The starting design was a 114-residue nanobody (VHH) modelled against an SMI1/KNR4 family protein from Enterobacterales.

Target: MGRIFFVDFYLSNNGGYFSNGAFFYRDKILSRTPDDYSLLEIEGFYFIEGESCFESEYLLSINEVLSRRVRYSQFIKDFAKEHIPFAVDAGDNDYWINTNTGEIKYIRRDLEDQVIEVAPTFYDFCINIEPGRRV

Starting nanobody: QVQLVESGGGLVQAGGSLRLSCAASGSLDYVILMGWYRQAPGKQRELVAAIFLKSIIYYADSVKGRFTLSRDNAKNTVYLQMNSLKPEDTAVYYCNVNAGGSYWGQGTQVTVSS

Numbering runs sequentially along each chain, with no antibody scheme. In CDR1, Y30 rested on target V70 and A80, and I32 on target I62 and I84. CDR2 lay along the target's N-terminal helix, from R3 to L11. CDR3 hydrogen-bonded to target E49 and N63, while framework Y37 and W104 met target G50 in a loop.

Nothing here was measured; every structure and outcome came from a prediction. Each mutant was made from the best design so far, which I'll call the template, and compared with it.

## Mutant 1: D29E and I56V

D29E with I56V was predicted to bind more tightly than the starting design. Position 29 in CDR1 had no steady target contact as either residue. In CDR2, V56 covered target R3, I4 and V7 just as isoleucine had, and nearby binder K54 gained a hydrogen bond to target T99. That bond may have helped, but neither mutation can be credited alone. Both went into the template.

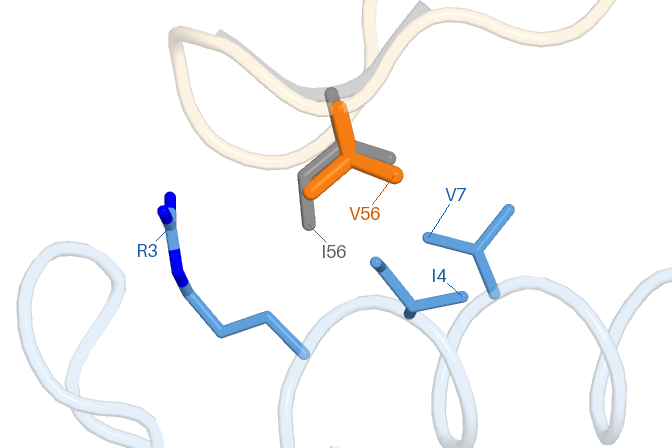
I56V beside target R3, I4 and V7, with the old side chain in gray, the new one in orange and target residues in blue. Dashes in these pictures mark polar contacts in a single prediction; the text goes by what most predictions agree on, which may be fewer bonds.

## Mutant 2: S102N

The computed affinity of S102N came out ahead of the template. The serine in CDR3 had leaned against target E49 and made a backbone hydrogen bond to it. Asparagine kept the contact without that bond, so the contacts don't explain the gain. S102N was carried forward.

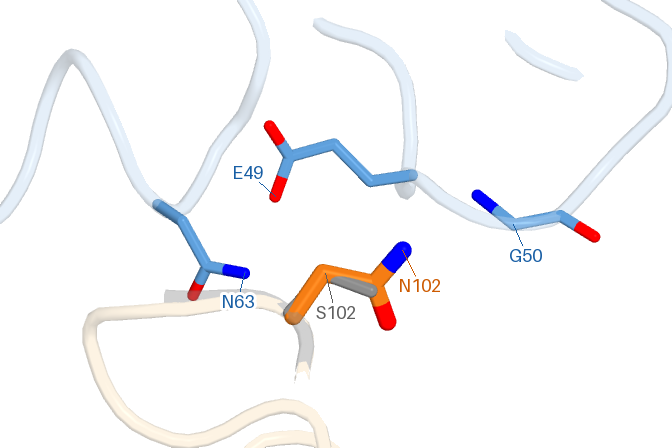
S102N with target E49, G50 and N63.

## Mutant 3: F52L

According to the prediction, F52L bound about as well as the template. Either side chain at this CDR2 position touched target V7, suggesting that the contact didn't need a ring. Elsewhere, binder I32 reached target N63 and L66, and binder L47 reached target L11, while binder L53 lost target I84. The template kept F52.

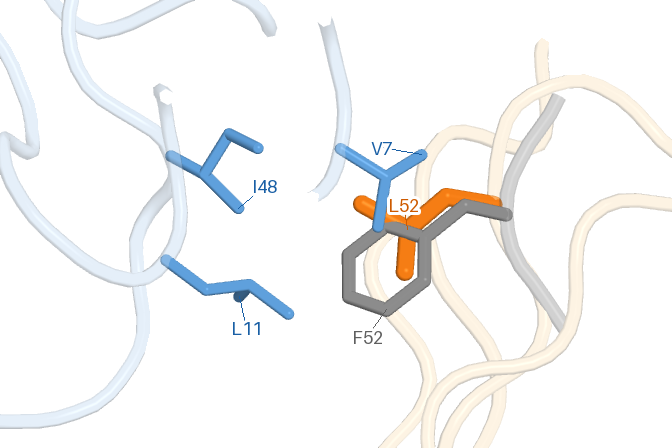
F52L near target V7, L11 and I48.

## Mutant 4: L53A

L53A was flagged as likely to bind far more loosely than the template. This CDR2 leucine had nestled among target R3, F6, I84 and T99, with its backbone hydrogen-bonded to R3. With alanine, the nanobody could no longer be placed reliably. A methyl group was presumably too short to fill this largely hydrophobic space between helix and strand. L53 stayed.

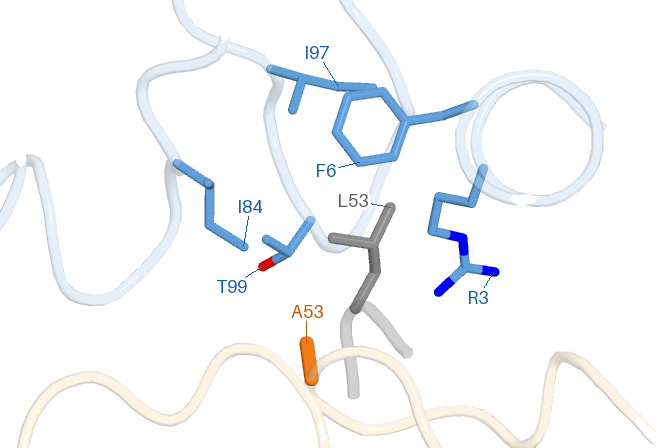
L53A among target R3, F6, I84, I97 and T99.

## Mutant 5: I32Q

In modelled affinity, I32Q fell far behind the template. The isoleucine had sat against target I48, I62 and I84, and the mutant had no dependable binding orientation. Burying an amide among aliphatic side chains strips away its water without supplying hydrogen-bond partners, which was the likely problem. The mutation was dropped.

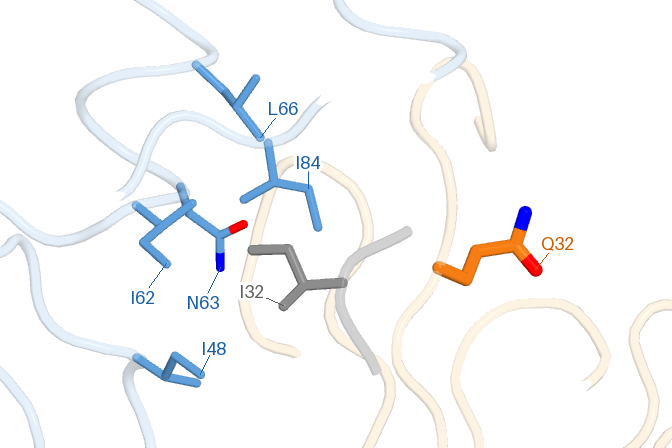
I32Q laid onto the earlier design's pose, with target I48, I62, N63, L66 and I84.

## Mutant 6: L53S

The prediction had L53S binding much worse than the template. Where leucine had bridged target R3, F6, I84 and T99, serine left no trustworthy complex to inspect. Since both alanine and serine fared so badly, lost hydrophobic bulk was a simpler explanation than the hydroxyl itself. L53 was again retained.

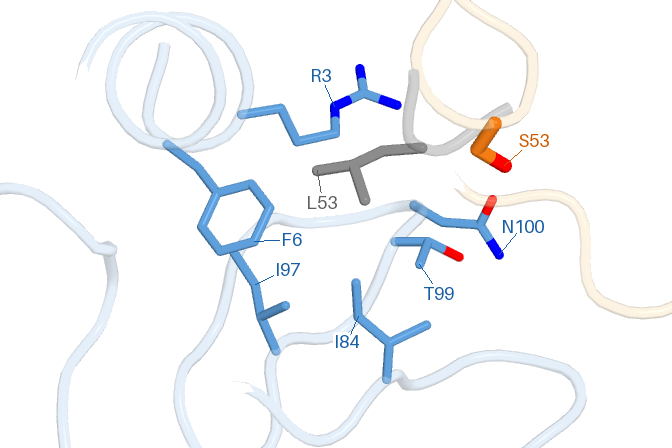
L53S with target R3, F6, I84, I97, T99 and N100.

## Mutant 7: G100L

G100L registered in the model as probably tighter than the template. Glycine in CDR3 had offered a backbone hydrogen bond to target N63, whereas leucine lay across target L66, S67 and V70. Binder N98 and G101 also lost their hydrogen bonds to N63, but binder Y30 gained contact with target L66, K77 and K81. Covering more of this helical surface apparently outweighed the lost polar contacts. G100L joined the template.

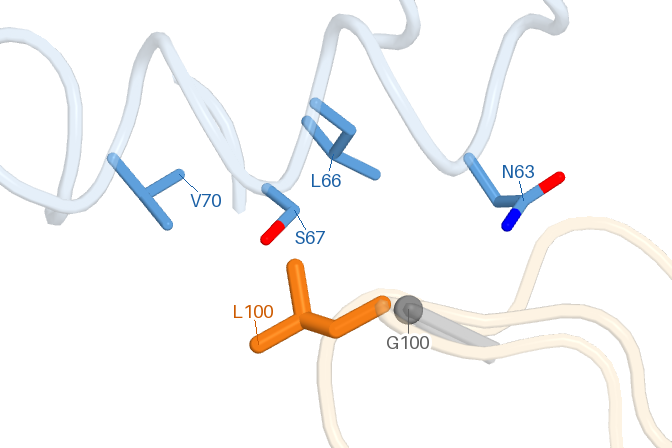
G100L against target N63, L66, S67 and V70.

## Mutant 8: I32D and L33F

Set against the template, the expected affinity of I32D with L33F came out behind. D32 still touched target I62 and I84 but lost N63 and L66, while F33 settled against target I48, which leucine had only grazed. Among other shifts, binder L47 and L53 lost their backbone hydrogen bonds to target E51 and R3. I'd suspect the carboxylate in a hydrophobic patch, consistent with I32Q, although the two mutations weren't separated. Neither was kept.

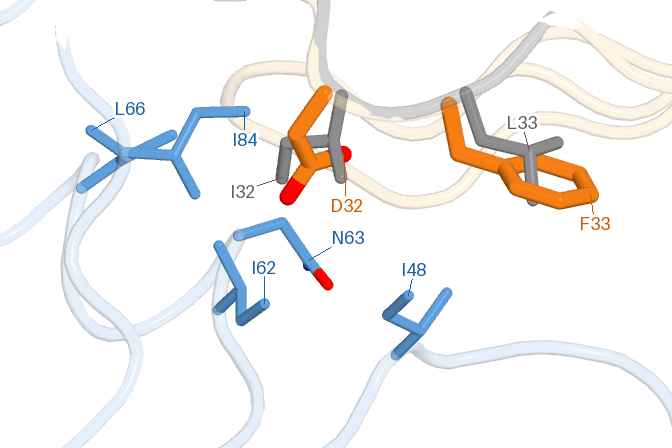
I32D and L33F with target I48, I62, N63, L66 and I84.

## Mutant 9: F52L

F52L, now on a template carrying L100, was predicted to improve binding. Phenylalanine had reached only target V7, while leucine reached L11 too. Binder L47 also met L11, binder L53 gained V7, and framework R45 hydrogen-bonded to the backbone of target G50. The L53 contact with target I84 and a K54 bond to the target K81 backbone were lost.

The same mutation had been neutral before G100L, so its value seemed to depend on how the rest of the nanobody sat. This time it was adopted.

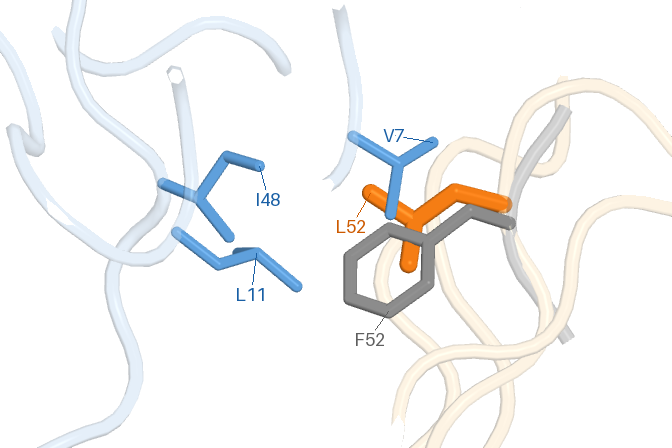
F52L beside target V7, L11 and I48.

## Mutant 10: L52W

The model marked L52W as probably looser than the template. Tryptophan kept target V7 and L11 and added Y10 and I48. However, framework Y37 and R45 lost their hold on target G50, and framework L47 left target L11. The large ring may have propped the framework away, so a side chain touching more of the target still gave a poorer overall fit. L52 stayed.

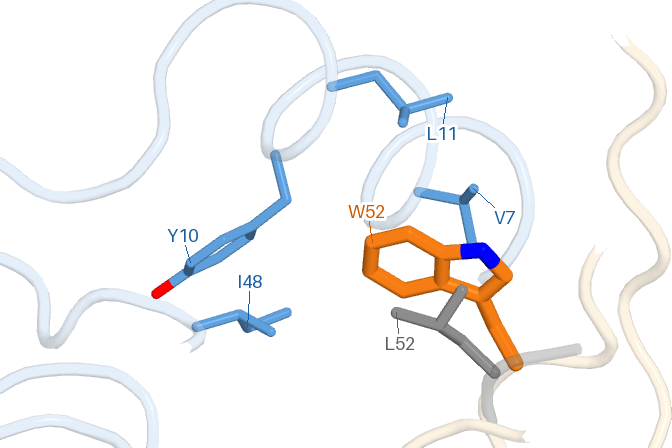
L52W with target V7, Y10, L11 and I48.

## Mutant 11: Y30D and V31M

Predicted affinity for Y30D with V31M ended up far below the template's. Y30 had spread over target V70, K77, A80 and K81 and hydrogen-bonded to the K77 backbone, while V31 only brushed target I84. The double mutant couldn't be positioned with any confidence. Losing the tyrosine was a plausible cause, but this pair alone couldn't apportion the blame. Both were discarded.

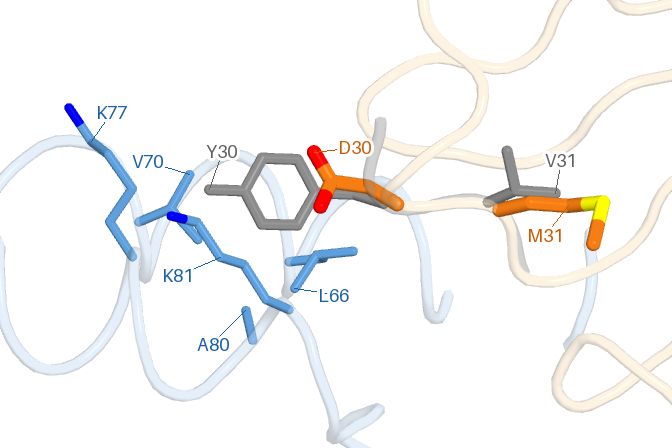
Y30D and V31M near target L66, V70, K77, A80 and K81.

## Mutant 12: G101S

By the prediction, G101S bound much like the template. Glycine and serine both made only glancing contact with target N63, so the small added side chain seemed to have little to gain or disturb. The template kept G101.

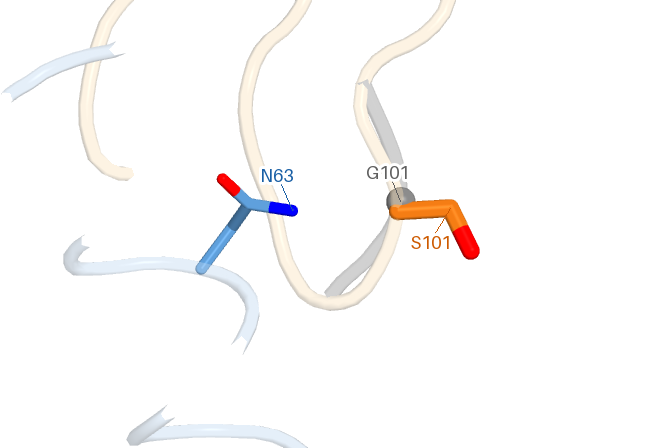
G101S next to target N63.

## Mutant 13: V56F

V56F was expected to bind more loosely than the template. Valine had fitted against target R3, I4 and V7. Phenylalanine lost R3, and binder L47 and L52 both came off target L11. The ring was probably too bulky for a spot that had accommodated valine and isoleucine, shifting CDR2 on the helix. V56 remained.

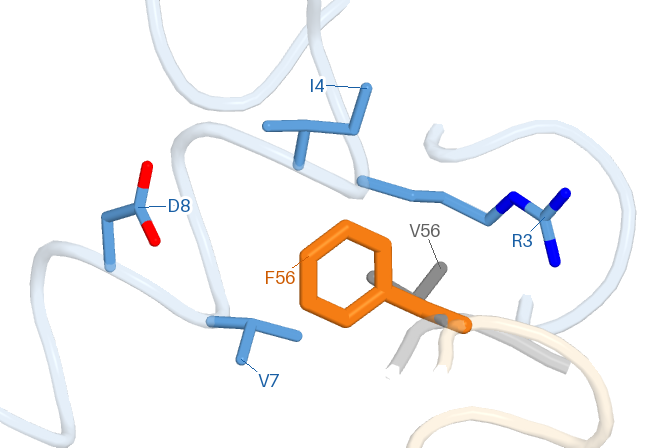
V56F against target R3, I4, V7 and D8.

## Mutant 14: Y58N

The computed affinity of Y58N came out about even with the template. Tyrosine had rested on target L11. Asparagine kept that contact, added target V7 and hydrogen-bonded to target D8. An exposed hydrogen bond competes with water, which may be why it brought no clear benefit. Y58 was left in place.

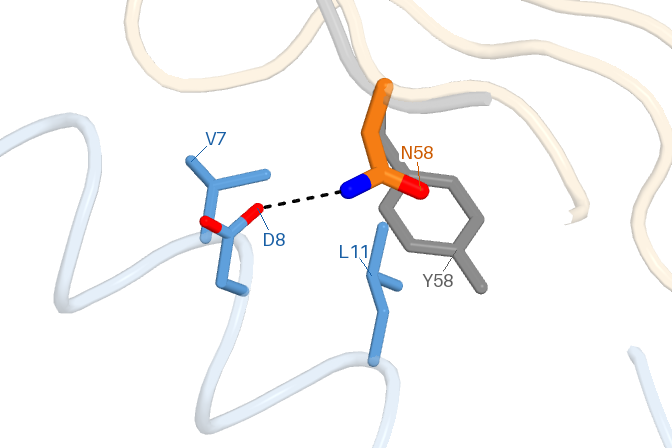
Y58N with target V7, D8 and L11.

## Mutant 15: Y30D

According to the model, Y30D alone bound worse than the template. Aspartate touched target L66 and A80 but gave up V70, K77 and K81, along with the backbone hydrogen bond. New bonds from binder K54 to target T99 and N100 apparently didn't compensate. The drop was smaller than in mutant 11, suggesting that V31M had added to the damage there. Y30 was retained.

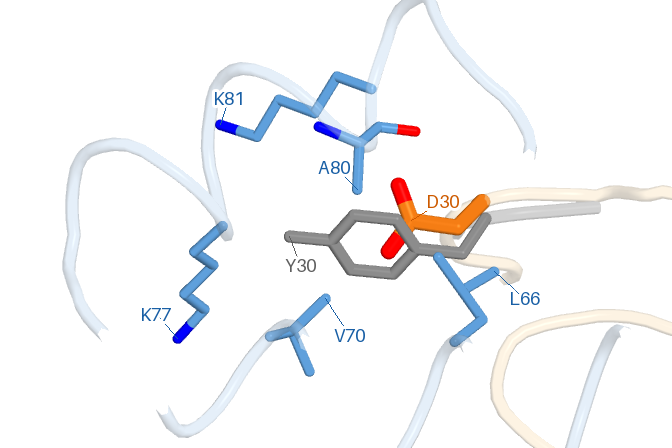
Y30D among target L66, V70, K77, A80 and K81.

## Mutant 16: L52F and V56I

L52F with V56I, restoring both starting residues, was predicted to be looser than the template. I56 touched target R3, I4 and V7 as valine had. F52 kept V7 but lost target L11, which binder L47 lost as well. That mirrored mutant 9 and pointed toward position 52, though a contribution from V56I couldn't be excluded. The template was unchanged.

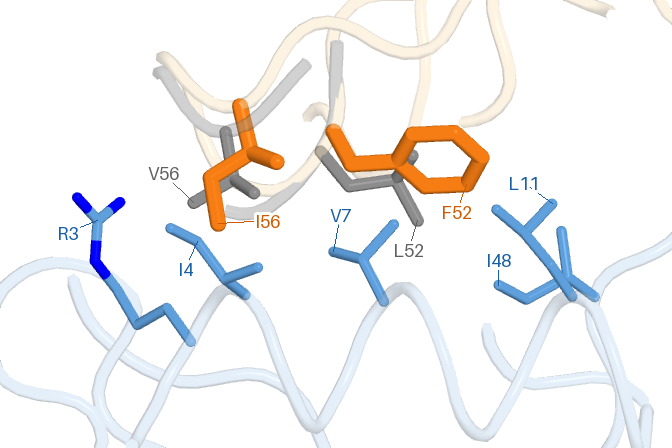
V56I and L52F with target R3, I4, V7, L11 and I48.

## Mutant 17: L53M and A99V

The modelled affinity of L53M with A99V trailed the template. Methionine reproduced leucine's contacts with target R3, F6, V7, I97 and T99, and CDR3 position 99 only skimmed target N63 either way. Binder E29 gained a salt bridge to target K81, while binder I32 lost target I84. These contacts don't clearly explain the decline or identify the responsible mutation. Neither was carried forward.

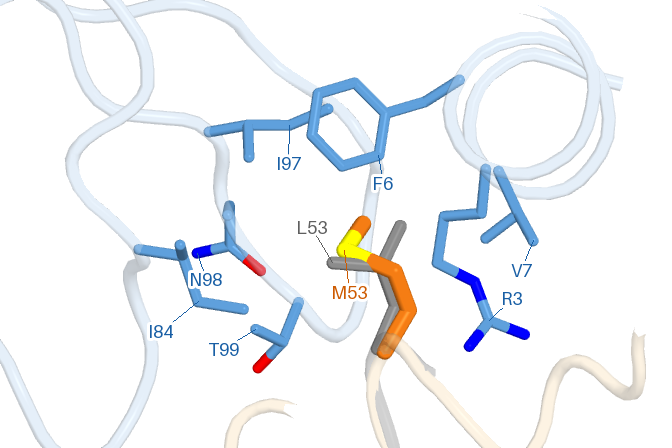
L53M among target R3, F6, V7, I84, I97, N98 and T99.

## Mutant 18: Y30R

Y30R was predicted to bind less well than the template. Arginine kept target A80, K81 and the hydrogen bond to the K77 backbone, and added L66. It no longer lay against target V70 or K77, and binder L100 lost V70 too. A flexible, charged side chain seemed a poor substitute for the flat ring on this surface. Y30 stayed.

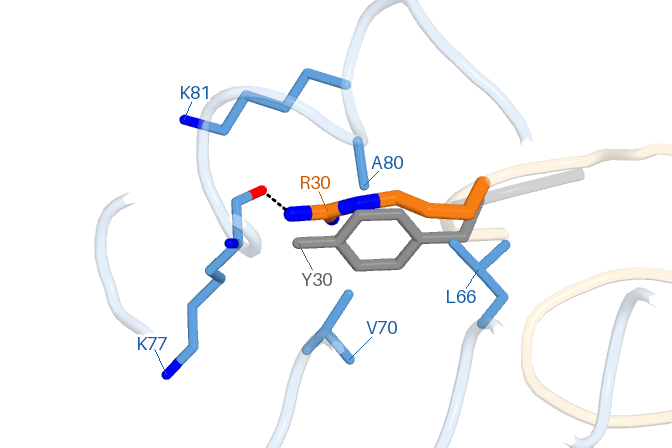
Y30R with target L66, V70, K77, A80 and K81.

## The final design

The best design was mutant 9, carrying D29E, F52L, I56V, G100L and S102N. It was predicted to bind far better than the starting nanobody, and its interface was modelled with confidence.

Final nanobody: QVQLVESGGGLVQAGGSLRLSCAASGSLEYVILMGWYRQAPGKQRELVAAILLKSVIYYADSVKGRFTLSRDNAKNTVYLQMNSLKPEDTAVYYCNVNALGNYWGQGTQVTVSS

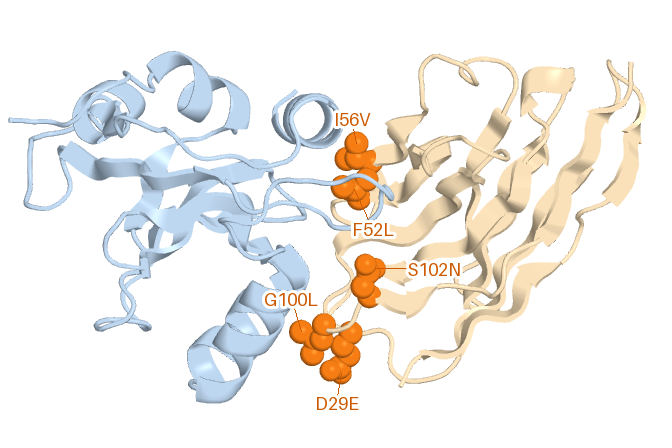
The whole final complex, with the target in pale blue, the binder in pale orange and side chains that differ from the start as orange spheres.

## What this target wants

The predictions favored well-fitted hydrophobic side chains on all three CDRs. Binder L53 and I32 looked especially sensitive. Position 53 needed leucine-like bulk against target F6, V7 and I97, and position 32 did best as isoleucine against target I62, L66 and I84. An aromatic Y30 and an aliphatic L100 together covered the helical surface around target V70.

Along the target's N-terminal helix, moderate size was favored: leucine at binder position 52, reaching target V7 and L11, and a compact residue such as valine at 56. Polar contacts surrounded this core, including binder K54 with target E82, binder S55 with target R3, and binder N98 and N102 with the target E49 backbone. Of these positions only 102 was varied, with asparagine preferred over serine. Binder positions 58 and 101 tolerated the polar replacements tried.

The predictions argued against small residues at binder position 53, polar or charged ones at 32, either charge at 30, and large rings at 52 or 56. They also favored retesting a neutral mutation after a change elsewhere in the interface, since F52L helped only once L100 was present.